Student: Which surface of the target does this nanobody cover?

Tutor: It covers a patch of helices and an adjoining loop on the HTH-type transcriptional regulator SinR from Eubacteriales, where charged and polar side chains mix with hydrophobic ones. The structures and binding effects we discuss may be plausible, but all are computed rather than measured.

Student: Here is the target sequence: MTDISAAIGKRIRTFRNAQGISLEELSFKADLNAAHLGQIERGLRNPTIETLNRIATALDISFYELIGSVEEVPQKQPETNEIKRKIDAQLSSMTLDEQKDILRIIRIFRRRFDEENKKTD

And here is the starting nanobody: EVQLVESGGGLVQPGGSLTLSCAASGSDFSIYPYAWYRQAPGKKRELVAGIFTNGGTQYMDSVKGRFTISRDNAKNSVYLQMNSLRAEDTAVYYCAAYLLVGNILLDYWGQGTLVTVSS

Computed backbone of the complex, before any changes:
């Protein structure tokens, strides 16, 4: 067990508890058996990068949020972060085709905004 | 995407048995882990049993030894065998599937099937 493994395991448990989901539910979403995930949370097992990405995806957080330093104080930008979370929640319930359509809309909106900014004297 | 249709719910006496079925269509059955969830009136939806893509299973403590989840790849179906049923097992049971696409977890749900355990 390493200090890094213990820190990551603690972060997984913290994110899981904040979402109110059980070890069993997270293990199922990540397609990992509960004993394996439990060992990871307790810092008794070094997870692979693929395993960490599956856990982060199942928790609906980025890989970098999962592996962030435990020494960091969470940066609070509440309005921007809340909007991002609402958008992510909508995307997580969509099909892949629907997500692709949303991405196209975002790109169209960004292009129009950039064109408006170019119209200066 | 996958479409899920549950069947097999009904009224059963305490101590009885019931088999729930979940027919999956629209996508490759074998790439999904599947689960049964249940929701009793006024309660939060809870995981009952799950079956991983590798065939491993897990169960909530209150149903261990009484319920068995299985999958049949030839029939594109997931089953929940429920034995020694109790009044507290009364709930709407939902079949669920998950799919990881890049960094996004997609979830799919059936409409639910009602199980009532009453004398």
């Amino acid at each position: 067990m390493t200090d890094i493994s213990a820190a990551i395991g603690k972060r997984i448990r913290t994110f899981r508890n904040a979402q109110g989901i059980s070890l069993e539910e997270l293990s199922f979403k990540a397609d990992l058996n509960a004993a394996h995930l439990g060992q990871i949370e307790r810092g008794l097992r070094n997870p692979t990068i693929e395993t960490l990405n599956r856990i982060a995806t199942a928790l609906d957080i980025s890989f970098y949020e999962l592996i962030g330093s435990v020494e960091e104080v969470p940066q609070k930008q509440p309005e921007t972060n809340e909007i991002k979370r609402k958008i992510d929640a909508q995307l997580s319930s969509m099909t892949l085709d629907e997500q692709k359509d949303i991405l196209r809309i975002i790109r169209i909106f960004r292009r129009r905004f950039d064109e408006e900014n170019k119209k200066t004297d | 995407e996958v479409q899920l249709v549950e069947s097999g719910g009904g009224l059963v006496q305490p101590g009885g048995s019931l088999t729930l079925s979940c027919a999956a269509s629209g996508s490759d059955f074998s790439i999904y882990p599947y689960a049964w969830y249940r929701q009793a009136p006024g309660k939060k939806r809870e995981l009952v049993a799950g079956i991983f893509t590798n065939g491993g299973t897990q169960y909530m403590d209150s149903v261990k030894g009484r319920f068995t989840i299985s999958r049949d790849n030839a029939k594109n179906s997931v089953y929940l065998q429920m034995n020694s049923l109790r009044a507290e097992d009364t709930a709407v049971y939902y079949c669920a599937a998950y799919l990881l696409v890049g960094n996004i977890l997609l979830d799919y749900w059936g409409q639910g099937t009602l199980v009532t355990v009453s004398s």

Numbering runs sequentially along each chain, with no antibody scheme. How does the first candidate, L106I, fare?

Tutor: It scores level with the start, which remains the current lead. Binder position 106 lies in CDR3, and neither leucine nor its isomer isoleucine keeps a lasting contact with the target.

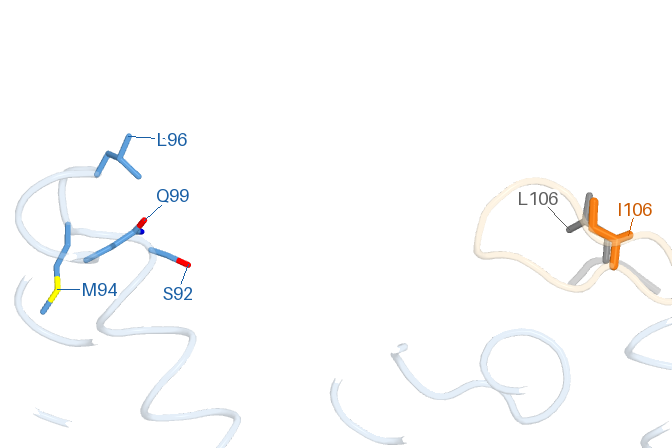
Close-up of L106I, with the old side chain gray, the new one orange, and target Ser92, Met94, Leu96 and Gln99 blue. Throughout, dashed lines are the polar contacts of just the one model drawn; the discussion ignores those that don't recur across predictions.

Student: What about Y34M, in CDR1?

Tutor: The mutation is predicted to be harmless, but brings no gain and is not kept. A flexible methionine replaces the aromatic ring, and neither engages the target steadily.

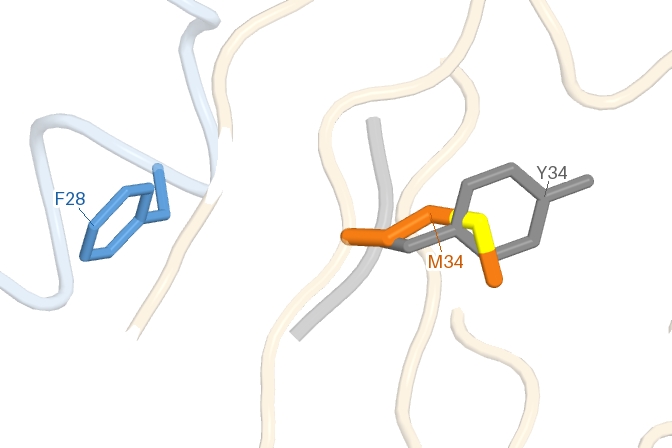
Close-up of Y34M with target Phe28.

Student: And Y34W at the same position?

Tutor: Predicted binding is about unchanged, so the current lead stays. The larger tryptophan finds no regular partner on the target either. Elsewhere, binder Leu100 loses contact with target Arg54, at no evident cost.

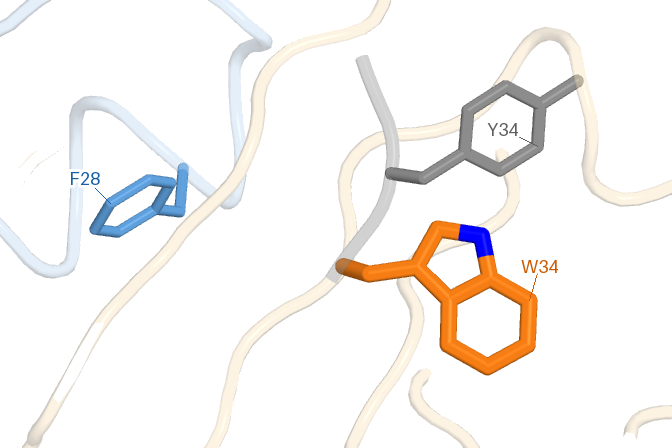
Close-up of Y34W with target Phe28.

Student: What does I51F do in CDR2?

Tutor: It scores alongside the current lead and is set aside. Like isoleucine, the bulkier phenylalanine only grazes target Phe28, so the two rings form no substantial contact. Binder Pro33 also stops resting against target Asp31.

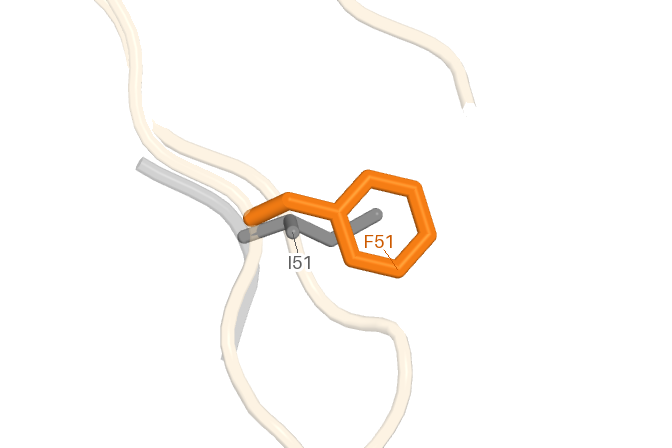
Close-up of I51F, with no target residue near enough to be drawn.

Student: How does N103T in CDR3 compare?

Tutor: It is predicted to be neutral and is not carried forward. Binder Asn103 brushes target Thr57, while threonine, also small and polar, brushes both that residue and target Asn53. These remain marginal contacts.

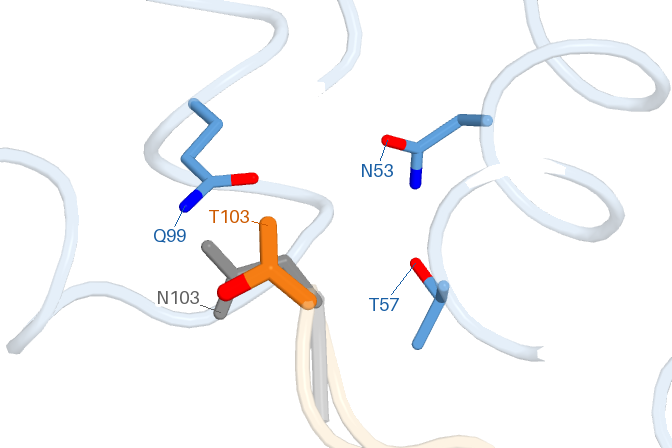
Close-up of N103T with target Asn53, Thr57 and Gln99, the old binder laid onto the new pose.

Student: What happens with Y34I?

Tutor: This candidate scores above the current lead and takes its place. Neither tyrosine nor isoleucine holds a steady contact with the target, so the contacts do not explain the gain. A branched side chain might influence how CDR1 sits, but that is conjecture.

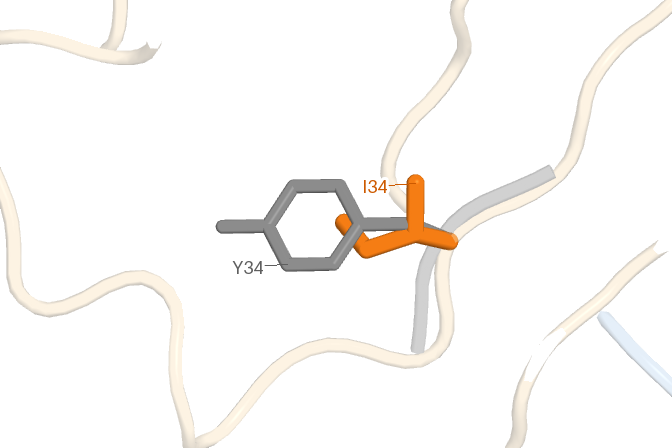
Close-up of Y34I, the old binder laid onto the new pose, with no target residue near enough to be drawn.

Student: With binder Ile34 in place, what does Q58I do?

Tutor: It is predicted to weaken binding, so glutamine stays. In the current lead, this CDR2 residue lies against target Phe28. Isoleucine touches both Phe28 and Glu24 of the target, but the binder shifts. Binder Pro33 loses its contact with target Asp31, binder Thr53 loses its backbone hydrogen bond to the same residue, and binder Phe52 leaves target Asn33. The cost may come from this looser hold on the target's loop.

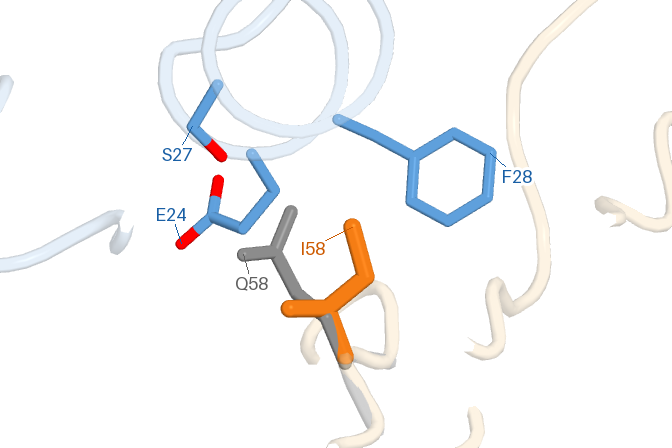
Close-up of Q58I with target Glu24, Ser27 and Phe28, the old binder laid onto the new pose.

Student: And P33R, in CDR1?

Tutor: That mutation is predicted to stabilize the complex greatly, and it joins Y34I in the current lead. Proline simply rests against target Asp31. Arginine keeps that contact and adds a salt bridge to it, lies against target Phe28, and hydrogen-bonds to the backbone of target Phe28 and Lys29. Its long side chain ends in a positive group rich in hydrogen-bond donors, which plausibly suits an acidic residue beside backbone carbonyls.

There are apparent costs. Binder Thr53 gives up its hydrogen bonds to target Asp31, binder Phe52 loses target Asn33, and binder Asp61 comes near the similarly negative target Glu24. The arginine's interactions seem to outweigh them.

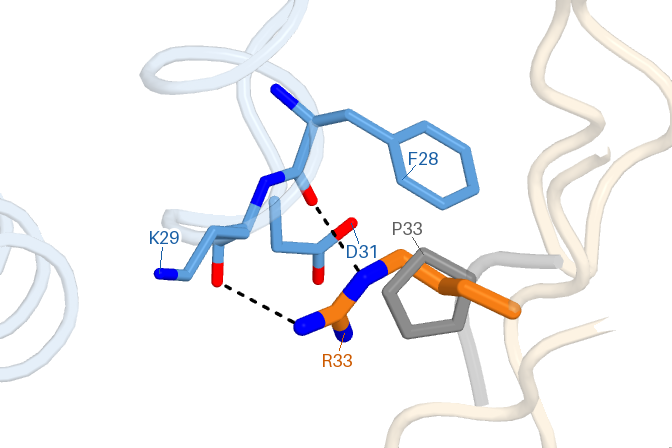
Close-up of P33R with target Phe28, Lys29 and Asp31.

Student: How does I51L fare on that background?

Tutor: It makes no real difference to predicted binding and is left out. Leucine branches differently from isoleucine, yet has the same glancing contact with target Phe28.

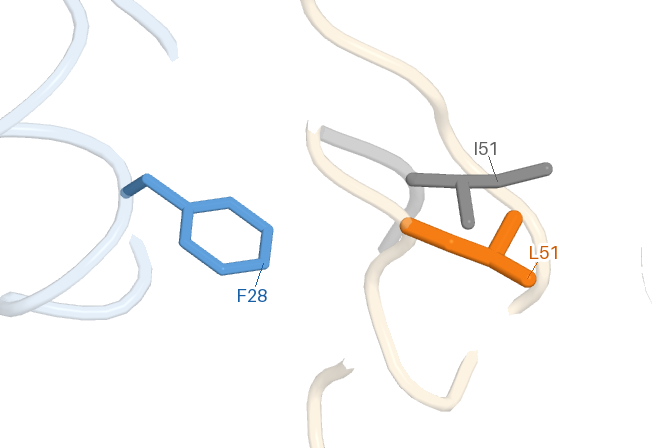
Close-up of I51L with target Phe28.

Student: What about L100K, in CDR3?

Tutor: Lysine is predicted to strengthen binding, and this candidate becomes the current lead. Both side chains lie against Arg54 and Thr57 on a target helix, so no new contact accounts for the gain. One possibility is that lysine's hydrocarbon stem preserves the packing while its charged tip suits a polar, wet surface better. No salt bridge from it appears in the model.

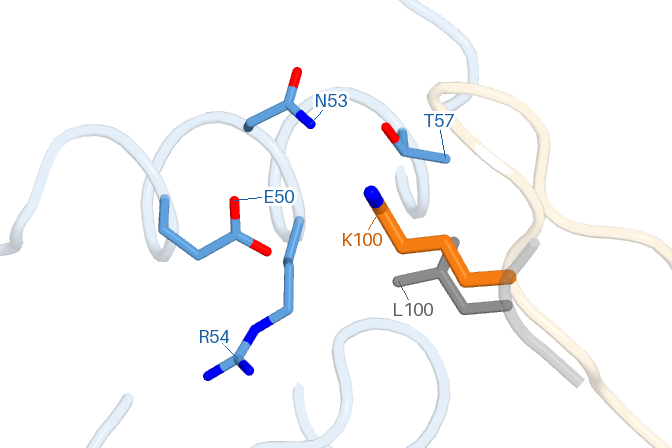
Close-up of L100K with target Glu50, Asn53, Arg54 and Thr57.

Student: What if I34Y now puts the tyrosine back?

Tutor: It scores about the same as the current lead, which keeps Ile34. Either residue only skims target Phe28, and with tyrosine, binder Leu47 loses its contact with that ring. Isoleucine's earlier advantage does not show alongside binder Arg33 and Lys100, suggesting that it depends on the surrounding sequence.

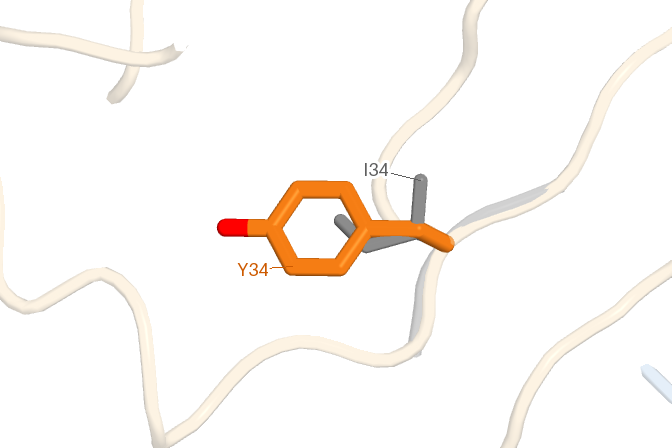
Close-up of I34Y, the old binder laid onto the new pose, with no target residue near enough to be drawn.

Student: What is the outcome for L105D, in CDR3?

Tutor: It is predicted to be very harmful and is dropped. Binder Leu105 lies against target Lys29, whereas aspartate contacts target Thr57 instead. Binder Tyr37 loses its hydrogen bond to target Glu25, binder Asn103 loses one to target Asn53, and binder Lys100 parts from target Thr57.

You might expect an acid to pair with the target's lysine, but no such pair forms. Leucine probably covers the nonpolar stem of that lysine, a job for which a short, charged side chain is poorly suited.

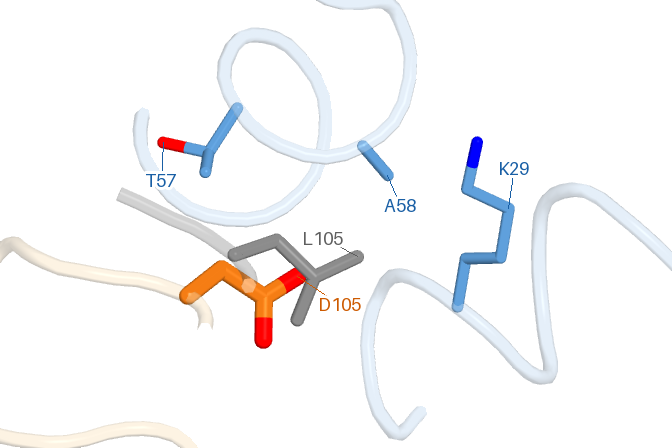
Close-up of L105D with target Lys29, Thr57 and Ala58.

Student: How about Q58V?

Tutor: Valine is predicted to be harmless, though it does not displace the current lead. On this background, binder Gln58 hydrogen-bonds to target Ser27 and to the backbone of target Glu24 and Ala34, and also rests on that alanine. Valine trades all this for packing against target Glu24 and Phe28, while binder Leu47 loses target Phe28. The new packing may offset the missing hydrogen bonds. The similar isoleucine scores below an earlier lead, so either size or background could explain the difference.

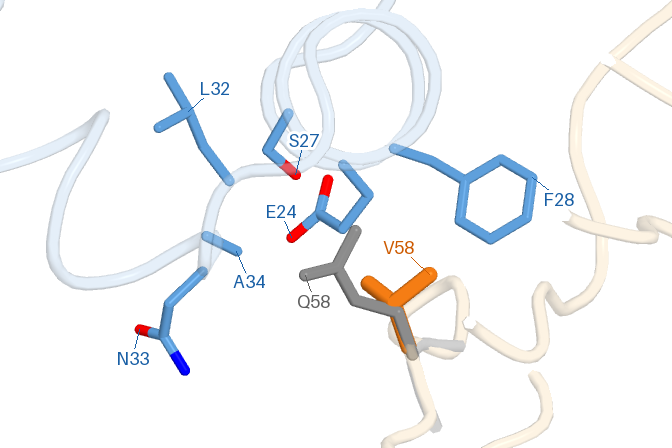
Close-up of Q58V with target Glu24, Ser27, Phe28, Leu32, Asn33 and Ala34.

Student: And Y98F, in CDR3?

Tutor: The candidate roughly ties with the current lead, so tyrosine remains. Both rings sit against target Phe28 and Lys29. Since phenylalanine lacks only the hydroxyl, that group appears to contribute little here.

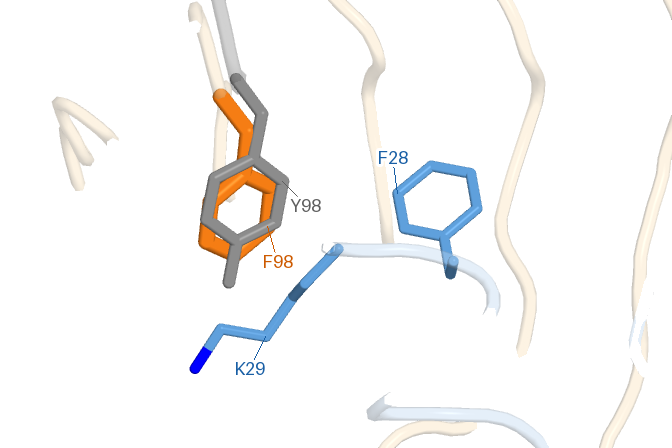
Close-up of Y98F with target Phe28 and Lys29.

Student: What does Q58W do?

Tutor: It is predicted to destabilize the complex severely and is not kept. Glutamine's hydrogen bonds to target Glu24, Ser27 and Ala34 disappear, leaving tryptophan against Glu24 alone. The binder shifts, and its Leu47 loses contact with that glutamate. Binder Asp61 also moves away from it, but any relief of charge repulsion is insufficient. Because valine gives up the same hydrogen bonds without penalty, tryptophan's bulk is the likelier problem.

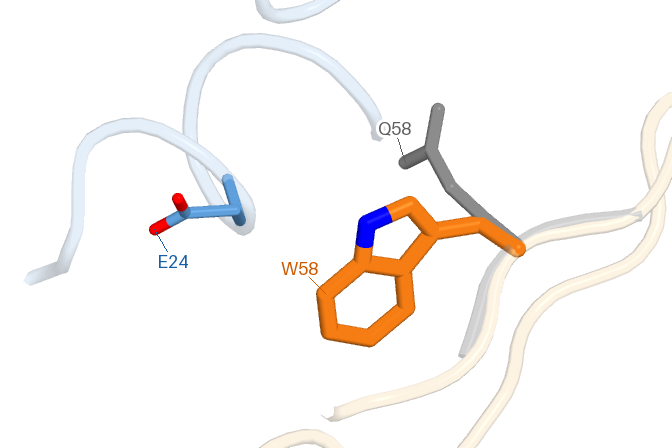
Close-up of Q58W with target Glu24, the old binder laid onto the new pose.

Student: How does G102A compare?

Tutor: Predicted binding hardly changes, and the current lead stands. Alanine adds a methyl group to CDR3 and allows less backbone freedom than glycine, but neither residue makes a sustained contact with the target.

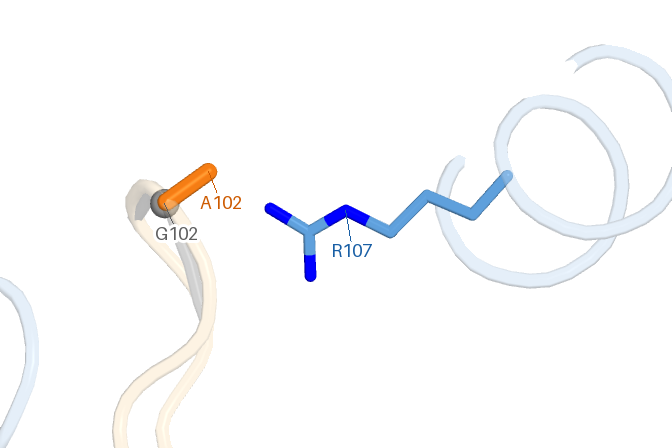
Close-up of G102A with target Arg107, the old binder laid onto the new pose.

Student: Which candidate is best overall?

Tutor: The one carrying P33R+Y34I+L100K, which scores far above the start and has a confidently predicted interface. Its sequence is: EVQLVESGGGLVQPGGSLTLSCAASGSDFSIYRIAWYRQAPGKKRELVAGIFTNGGTQYMDSVKGRFTISRDNAKNSVYLQMNSLRAEDTAVYYCAAYLKVGNILLDYWGQGTLVTVSS

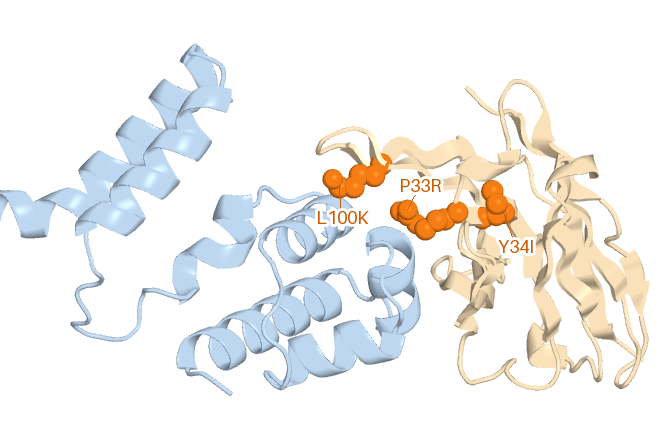
The whole final complex, with the target pale blue, the binder pale orange, and side chains that differ from the start shown as orange spheres.

Student: So what does this target want from a binder?

Tutor: The predictions favor a binder that surrounds target Phe28 while satisfying the polar groups nearby. The clearest preference is for arginine at binder position 33, pairing with target Asp31 and bonding to the neighboring backbone. Binder Ala35, Leu47, Phe52 and Tyr98 also enclose target Phe28, and phenylalanine serves about equally well at binder position 98. Binder position 105 favors leucine against target Lys29, and position 100 favors lysine over leucine beside target Arg54 and Thr57.

At binder position 58, either hydrogen-bonding glutamine or compact valine fits. Binder Tyr37 and Asn103 add hydrogen bonds to target Glu25 and Asn53, respectively, though no candidate isolates the value of those bonds. Binder positions 51, 102 and 106 tolerate the mutations tried, and isoleucine at 34 is predicted to help only on the starting background.

Above all, the predictions argue against aspartate at binder position 105 and a bulky ring at 58, with isoleucine at 58 also disfavored where it is tried. Each of these comes with lost contacts well beyond the mutated residue.